Editing a minibinder against a Kineococcus AcrR family regulator

The starting design is a 91-residue minibinder that lays its N-terminal loop and its fourth helix against a mostly helical site on an AcrR family transcriptional regulator from Kineococcus.

Target sequence: MGSRGEYAKGRVRREQILREAVALFAGSGYRAASLRELATRCGLSLAGLLHHVGSKEALLLAVLEQRDVEDAASIGAASIGAASTGAGPDQPPAPGRERLEALLEVVHRNTSRRGVVELFSVLSAEATSPAHPAHAFFDERYRRVVAALAAAFADCGHPRPESAARRLVAVMDGLQVQWLLHPDDVDMVAEVRAQVDAELAAVSTPPRPPQGSAGATGDLPAPT

Starting binder sequence: MFDFPEFLFGGGFSPNFQAILRKLANNPEFRRRLVEYYRRAERAEAAGNPDLGLFSADDPDLENLLGGSSLKKLNEREQRVLRAILRALAQ

Structure prediction before any mutation:
Amino acid sequence: MGSRGEYAKGRVRREQILREAVALFAGSGYRAASLRELATRCGLSLAGLLHHVGSKEALLLAVLEQRDVEDAASIGAASIGAASTGAGPDQPPAPGRERLEALLEVVHRNTSRRGVVELFSVLSAEATSPAHPAHAFFDERYRRVVAALAAAFADCGHPRPESAARRLVAVMDGLQVQWLLHPDDVDMVAEVRAQVDAELAAVSTPPRPPQGSAGATGDLPAPT
Amino acid sequence: MFDFPEFLFGGGFSPNFQAILRKLANNPEFRRRLVEYYRRAERAEAAGNPDLGLFSADDPDLENLLGGSSLKKLNEREQRVLRAILRALAQ
């Protein structure tokens, strides 16, 4: 039972606290996040809760990390279950266009998860300060998201896939803020689709040569 | 920051982690055995035996099951995601 048993009980207790925090804060949003309410739900004093999590900012970061883990696991488990019913071992990665279409389903899902969307938007804006405890988390997350979308655009043949990915992320972040302010006025799915379509139009239409190039017409049939 | 499930797009995970996920997806016997191992390891940790935990144990049966892949080489994020996947698969 010694100190090793206390470590195991501490991890299990912390994970239970974090799962409860995700459930509570996903519904409440950033501004309504209450440490006292969380402590009550966990059967802890506020001081006891803070012993486990450290600070409000550390807790909010841990909530985002846990939520990201749970979303990844839910999606992964569903994919694994579907694969066991029909997928072969040599199944290729989904085409980049299909991955970009899957992004639109994520955007749609987020329209029913306002509290989480608000938490990401507010905390990420605060975390632009290098001293903020969530700075490294959001820096790494932006890098991973840009890399994932760049890979999808590269698979589509985009001439500048990282730039396309950065533009798409910027549009999504900006639309998310506008949607939080005016949810009935902003169709995030339609606007993100328009951005994806605009980037994919660059794939099918190579840059034209500068006007005045002698002897070069550059008139190739446009493949579509 | 947009709430984006990075797992769908493959970014940020090591080749070792991806190999484990492919075996989980493509090999039902591997999946069943790893989920059973997960259940035993979680019970052992809950009973106060962290050295028998999912990412701590030196278990020849686990090493044989993984064949060239290793749970101990997974980083902290990968371990948390894999534990959560196995929990979901275990119901």

The binder's M1, F2, F4 and F9 rest on largely hydrophobic target residues, including L103, V106, F120, V145 and M172, while its D3 and E6 pair with target arginines. The fourth helix runs along the target from Q66 to I80. All structures and binding effects described here are computed, not measured. Each mutant is made from the best design so far, called the parent, and edits always name binder residues.

1. How would you describe the impact of R31H+E45Q on binding, given that R31 in the binder's second helix leans on target I80 and E45 forms a salt bridge with target R11? Negligible, the prediction suggests, so the parent stays. H31 only grazes its old partner, and the bridges to target R11 from binder positions 42 and 45 both disappear. These contacts seem to contribute little.

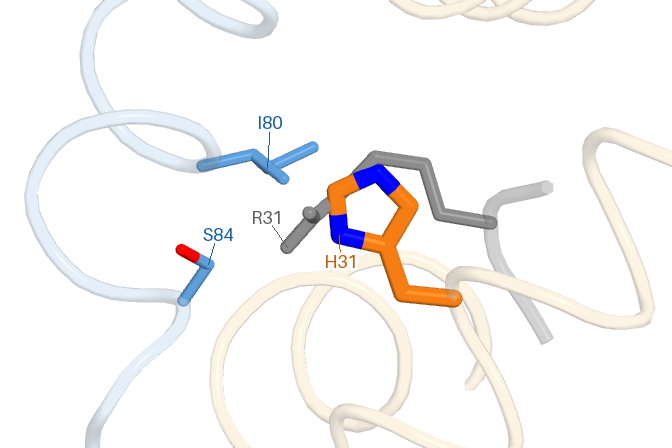
R31H is shown beside target I80 and S84, with the old side chain gray, the new one orange and target residues blue. These views use one predicted model apiece and draw its polar contacts as dashes; a bond that most other predictions lack is treated as absent in the text.

2. How is the thermodynamic favourability of binding affected by F2Q+I85E, where F2 sits against target V106, V107 and M172 and I85 against target A73? It is predicted to fall steeply, and the mutant is dropped. No reliable bound arrangement emerges. Burying polar groups against nonpolar surfaces is probably costly, though either edit could be responsible.

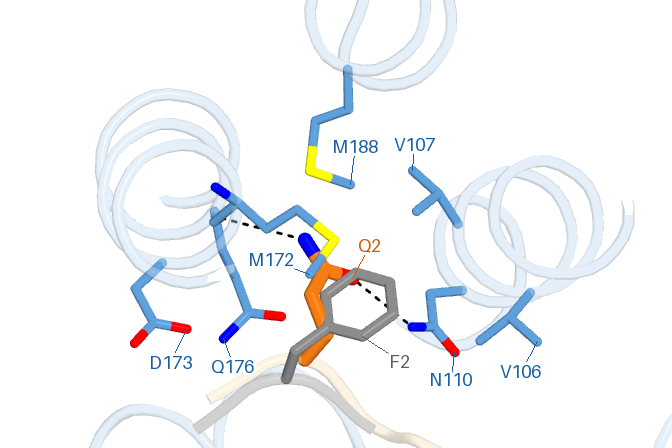
F2Q is shown among target V106, V107, N110, M172, D173, Q176 and M188.

3. The binder's L8 touches target I75, P50 touches target R4, and R80 hydrogen-bonds to target Q66 while resting on V69. In your opinion, does L8T+P50W+R80Y push affinity up or down? Down, by prediction, so the parent stands. The mutant cannot be placed with certainty, leaving no contacts to explain the loss. Threonine may cover less nonpolar surface, and tyrosine lacks arginine's flexible reach.

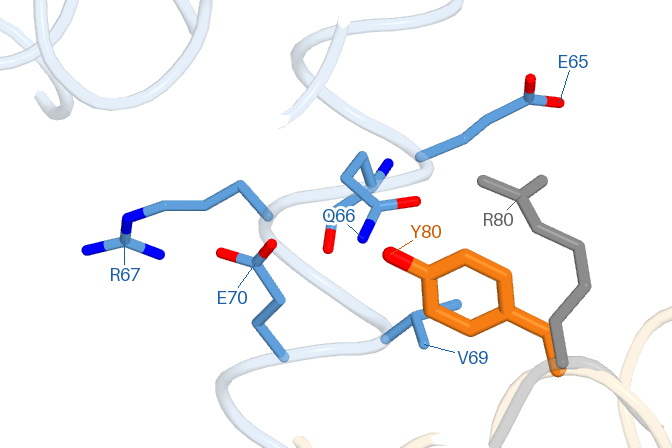
R80Y, laid onto the parent's pose, is shown with target E65, Q66, R67, V69 and E70.

4. In the binder's loop, D3 pairs with target R67 and R141, E6 pairs with target R144, L8 meets target I75, and F9 meets target R99, L103 and A148. Does D3M+E6R+L8F+F9L sacrifice binding strength? Yes, predicted strength is sacrificed, and the edits are discarded. The bound position is uncertain, but removing two acids and adding a positive charge beside target arginines plausibly hurts, as might shrinking F9.

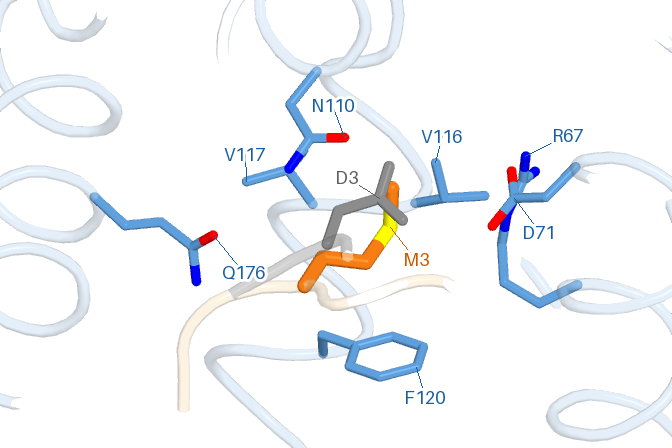
D3M is shown with target R67, D71, N110, V116, V117, F120 and Q176.

5. Does binding survive G48Y+A84L intact, when G48 in a loop only brushes target R4 and G5, and A84 in the fourth helix scarcely reaches target V69 and A73? Yes, and it is predicted to improve, making this mutant the parent. L84 now lies against target V69, E70 and A73, and the binder's V81 and I85 gain contacts with target A73 and G76. Y48 finds no lasting partner. Leucine filling a gap between the helices is a likely explanation, although it is not tested alone.

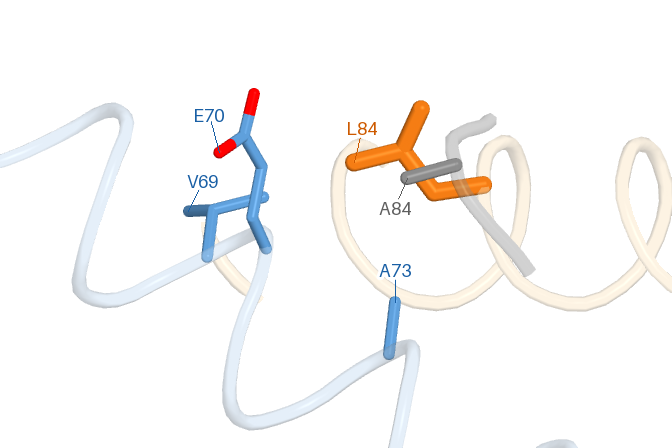
A84L is shown facing target V69, E70 and A73.

6. The binder's E6 bridges to target R144 but lies near acidic D68, A25 touches target I80, and R77 sits near the like-charged target R144. If E6V+A25K+R77V were made, would binding suffer? Yes, it is expected to suffer, and the parent is kept. V6 rests on target R141 and R144, K25 adds target A83, and V77 meets target E65. The binder's R80 gains a bridge to target E65, but the bridge from position 6 is gone and L84 slips off target V69. These mixed changes single out no one edit.

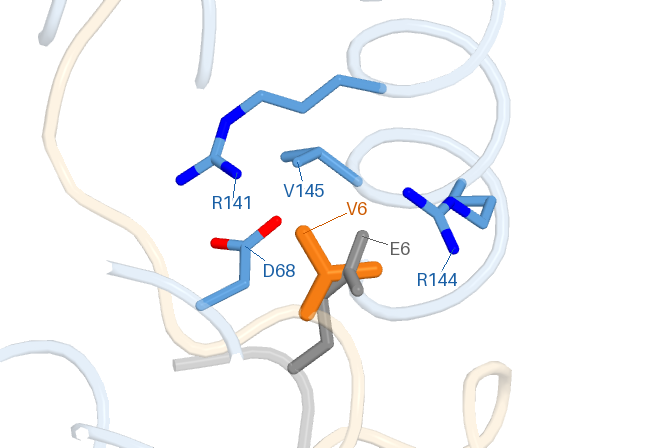
E6V is shown with target D68, R141, R144 and V145.

7. What impact does F7L+L8Y+Y48G have on binding, given that F7 covers target A72, I75 and G76, L8 touches target I75, and Y48 has no steady partner? Negligible, most likely, in the model, so the parent stays. L7 hardly reaches target I75, while Y8 contacts both it and target A102. The binder shifts, and its M1 loses contact with target S124, F138 and R141. Gains and losses may roughly cancel.

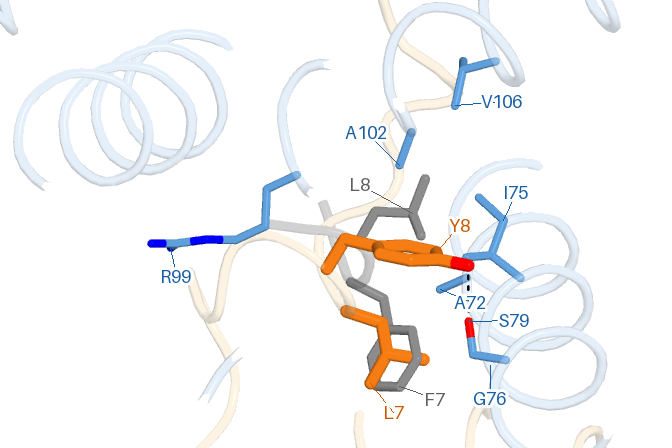
F7L+L8Y is shown with target A72, I75, G76, S79, R99, A102 and V106.

8. How does the favourability of binding respond to F7Y+L89F, with F7 lying on target A72, I75 and G76 and L89 on target I80? It goes down in the prediction, and neither edit is kept. Y7 touches target D71, A72 and I75, while F89 stays on target I80. The added hydroxyl may fit poorly, or the ring at 89 may add bulk without benefit; the contacts do not settle it.

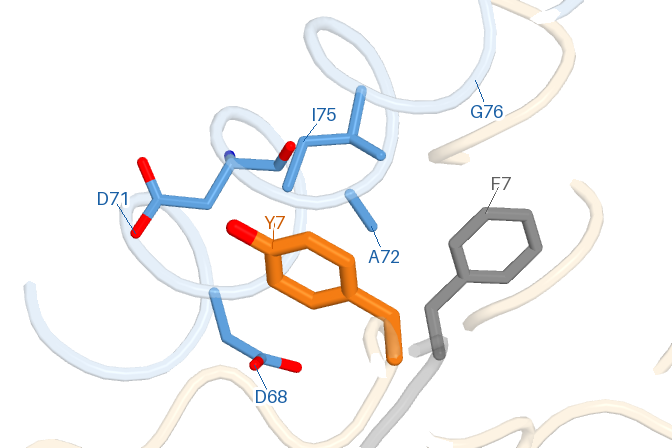
F7Y is shown beside target D68, D71, A72, I75 and G76.

9. On the binder's fourth helix, R80 engages target Q66 and V69, and L89 touches target I80. Would you say R80T+L89V moves affinity up or down? Down, as computed, and the parent remains. T80 keeps target V69 but loses the hydrogen bond to Q66, and V89 touches target A77 and I80. The binder's L84 also leaves target V69. Shorter side chains may span the gap less well, even though its R77 gains a bridge to target E65.

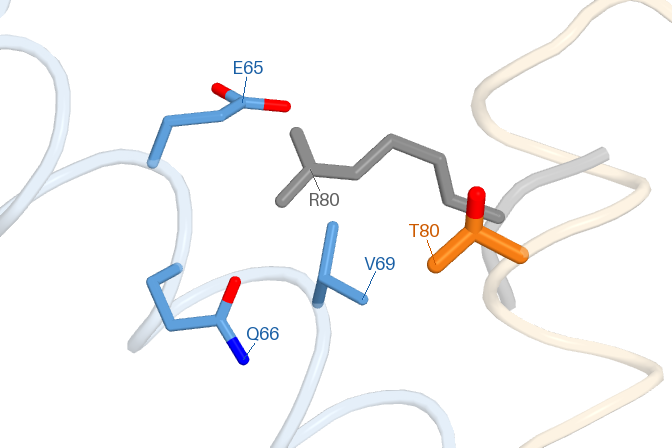
R80T is shown with target E65, Q66 and V69.

10. The binder's R31 skims target I80 and S84, P50 touches target A8, R80 holds target Q66 and V69, and V81 nestles among target V69, A72 and A73. Does R31T+P50D+R80Y+V81I sacrifice binding strength? Yes, a great deal of predicted strength, and the mutant is set aside. No dependable pose is found. R80 has again been replaced in a losing mutant, and isoleucine may crowd position 81, but the causes cannot be separated.

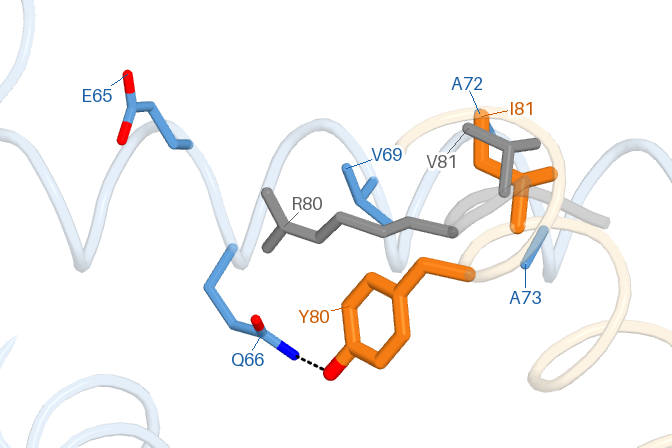
R80Y+V81I is shown against target E65, Q66, V69, A72 and A73.

11. Does binding come through F7L+L24A intact, when F7 lies on target A72, I75 and G76 and L24 in the first helix lies on target I80? Yes, and modelled binding improves, so both edits are carried forward. L7 keeps target A72 and I75, and A24 still touches target I80. The backbone hydrogen bond of the binder's F2 moves from target D173 to R141, while its D3 and E6 gain bridges to target R109 and R141. Smaller side chains may let the loop settle more comfortably.

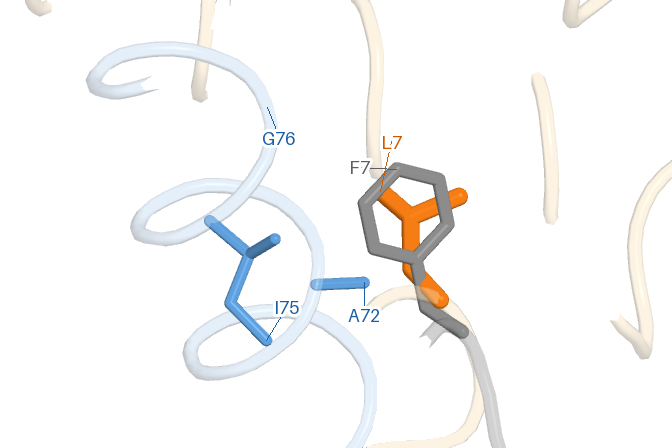
F7L is shown with target A72, I75 and G76.

12. The binder's D3 bridges to target R67 and R109, lies near acidic D71 and touches V116 and F120, while its A25 rests on target I80. If D3P+A25K were made, would binding suffer? No, it is predicted to hold steady, and the parent is unchanged. P3 keeps a backbone hydrogen bond to target N110 and fits against N110, V116, V117 and F120; K25 adds target A83. Nonpolar contact and relief from repulsion may offset the lost bridges.

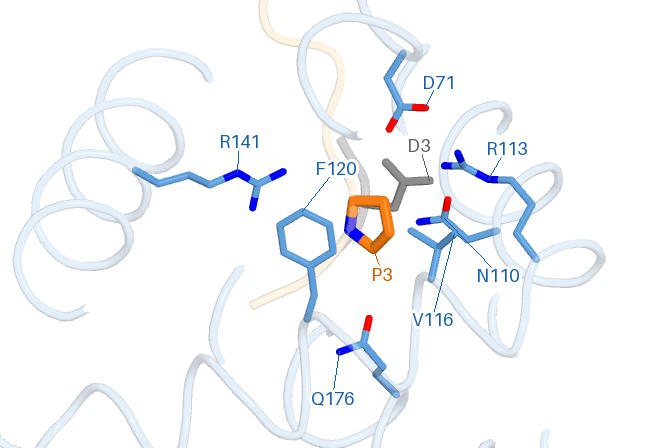
D3P is shown among target D71, N110, R113, V116, F120, R141 and Q176.

13. The binder's F9 contacts target R99, A102, L103 and V106, F13 touches target A72, A25 touches target I80, and R83 bridges to target E15 near R11. How would you describe the effect of F9L+F13Y+A25E+R83K? Negative, according to the prediction, so it is dropped. L9 leaves its patch for target A148, Y13 only grazes target A72, and K83 has no stable partner. These losses probably outweigh gains such as the hydrogen bond from E25 to target S79.

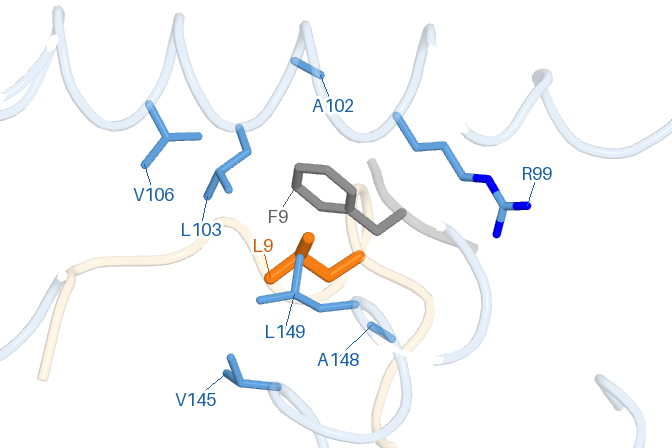
F9L is shown with target R99, A102, L103, V106, V145, A148 and L149.

14. The binder's D3 still pairs with target R67 and R109, A25 meets target I80, Y48 brushes target Y7, and D59 in a loop has no steady contact. How is the favourability of binding affected by D3P+A25K+Y48G+D59V? It is computed to go up, and this mutant becomes the parent. P3 and K25 repeat their contacts from mutant 12, G48 forms a backbone-to-backbone hydrogen bond with target R4, and V59 finds no partner. Since D3P+A25K alone changes little, the gain appears to need one or both added edits. Glycine's flexibility may help its loop approach the target, though it makes no such bond in mutant 7.

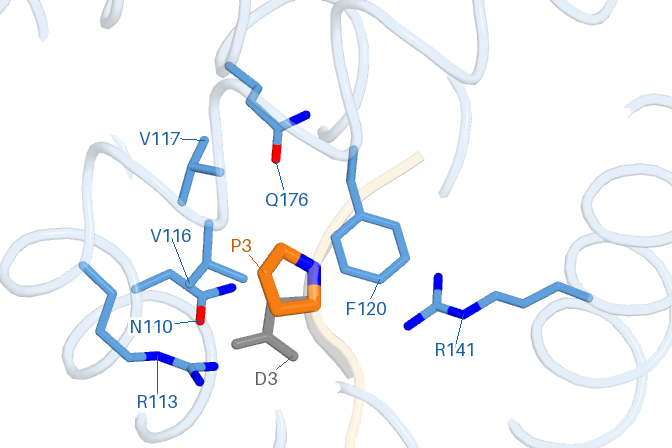
D3P is shown with target N110, R113, V116, V117, F120, R141 and Q176.

15. The binder's E6 pairs with target R144 near acidic D68, L8 now touches target A102, and S56 in a loop has no regular partner. Does E6V+L8Y+S56N, in your view, push affinity up or down? Up, by prediction, and all three edits are kept. V6 rests on target R141, Y8 spreads across target A72, I75 and G76, and N56 makes no lasting contact. The binder's L7 gains target D68 and V69, and its F9 gains target I75. Broader coverage of this target helix may repay the lost bridge. E6V and L8Y each appear earlier in mutants that bring no gain, so context probably matters.

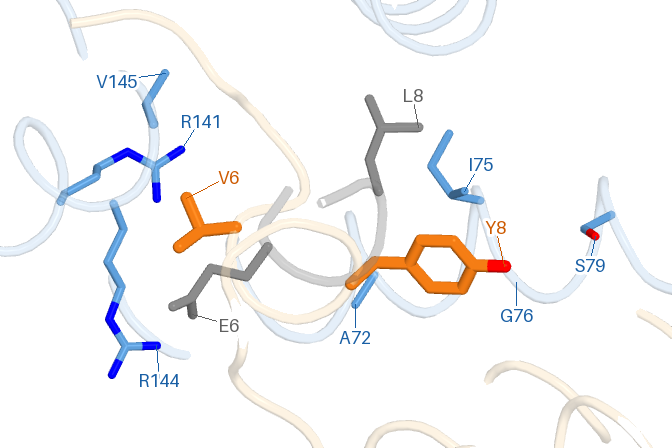
E6V+L8Y is shown with target A72, I75, G76, S79, R141, R144 and V145, with the old binder laid onto the new pose.

16. Is binding strength sacrificed by E45W+V81W, where E45 bridges to target R11 and V81 fits among target V69, A72 and A73? Yes, the predicted loss is large, and the parent stays. The mutant has no trustworthy placement. Tryptophan is probably too bulky for position 81 between the helices, especially as mutant 1 suggests that the bridge at 45 is dispensable.

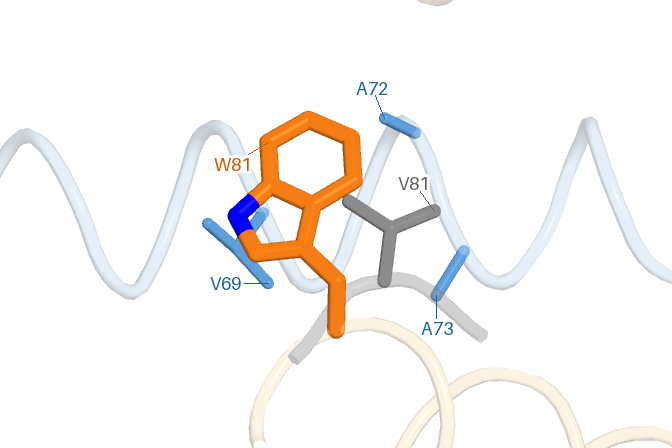
V81W is shown facing target V69, A72 and A73.

17. Does binding survive P3I+G10Q intact, when P3 sits against target N110, V116, V117 and F120 and G10 skims target R144 and A148? No, it weakens sharply in the model, and the edits are discarded. I3 has no steady contact, Q10 only brushes target A147 and A148, and the binder's M1 loses target F138, R141 and Y142. Proline's rigidity or glycine's freedom to turn may help shape this version of the loop.

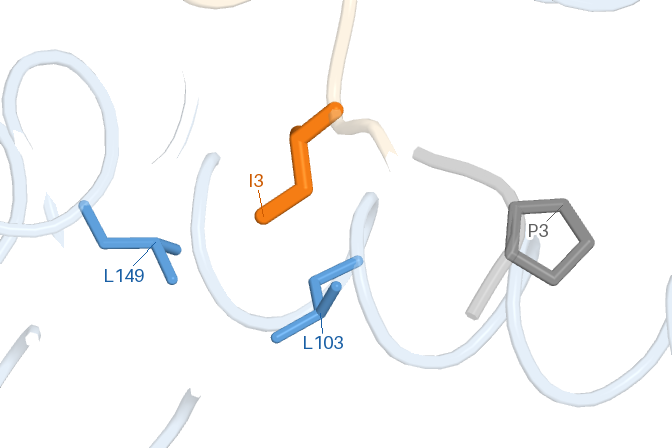
P3I is shown with target L103 and L149, with the old binder laid onto the new pose.

18. The binder's P3 occupies that same patch, Y8 covers target A72, I75 and G76, and its L62 (third helix) and S69 (a loop) lack steady contacts. Would binding suffer if P3F+Y8L+L62F+S69F were made? Yes, it is predicted to suffer badly, and the parent is retained. F3 reaches target R67, D71, R113, V116 and F120, while L8 gives up target G76. The binder's F2 leaves target V169 for other partners, and its M1 loses a hydrogen bond to target Y142. The large ring may displace the loop, though the edits at 62 and 69 could also disturb the fold.

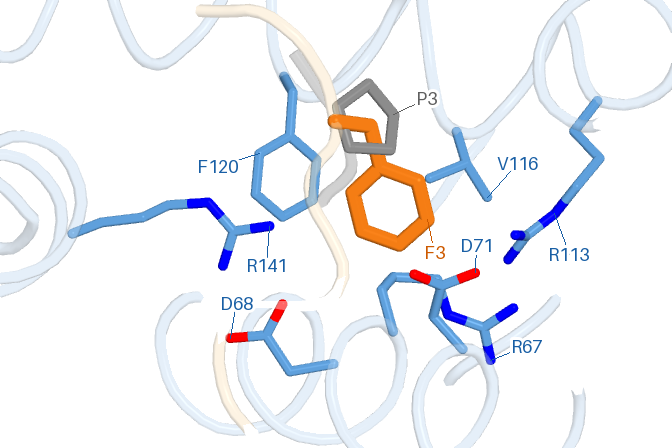
P3F is shown among target R67, D68, D71, R113, V116, F120 and R141.

The best design overall is mutant 15, which differs from the start by D3P+E6V+F7L+L8Y+L24A+A25K+S56N+D59V+A84L, with position 48 back to glycine. It is predicted to bind far better than the starting design, through a confidently modelled interface.

Final binder sequence: MFPFPVLYFGGGFSPNFQAILRKAKNNPEFRRRLVEYYRRAERAEAAGNPDLGLFNADVPDLENLLGGSSLKKLNEREQRVLRLILRALAQ

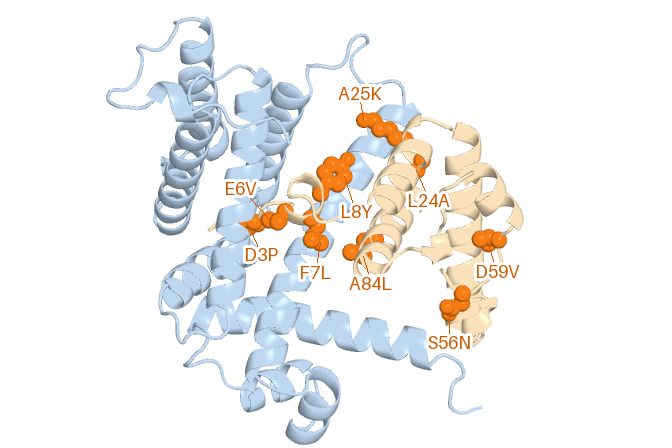
The whole final complex is shown with the target pale blue, the binder pale orange and the side chains that differ from the start as orange spheres.

The predictions favor a largely nonpolar N-terminal loop. Binder M1, F2 and F4 supply hydrophobic side chains around target L103, F138, V145 and M172, along with backbone hydrogen bonds. Position 3 accepts proline or aspartate beside target N110 and F120. Valine, leucine and tyrosine at 6, 7 and 8 work well together, the latter two covering the target helix from D68 to G76, with phenylalanine retained at 9.

On the binder's fourth helix, they favor a long polar arginine at 80 for target E65 and Q66, a compact valine at 81, and aliphatic side chains at 84, 85 and 89 along the target from E70 to I80. The salt bridges to target R11 appear to matter less. The predictions argue against polar replacements at binder positions 2 and 85, isoleucine or phenylalanine at 3, leucine at 9, replacement of R80 and extra bulk at 81, although each of these warnings comes from mutants carrying several edits at once.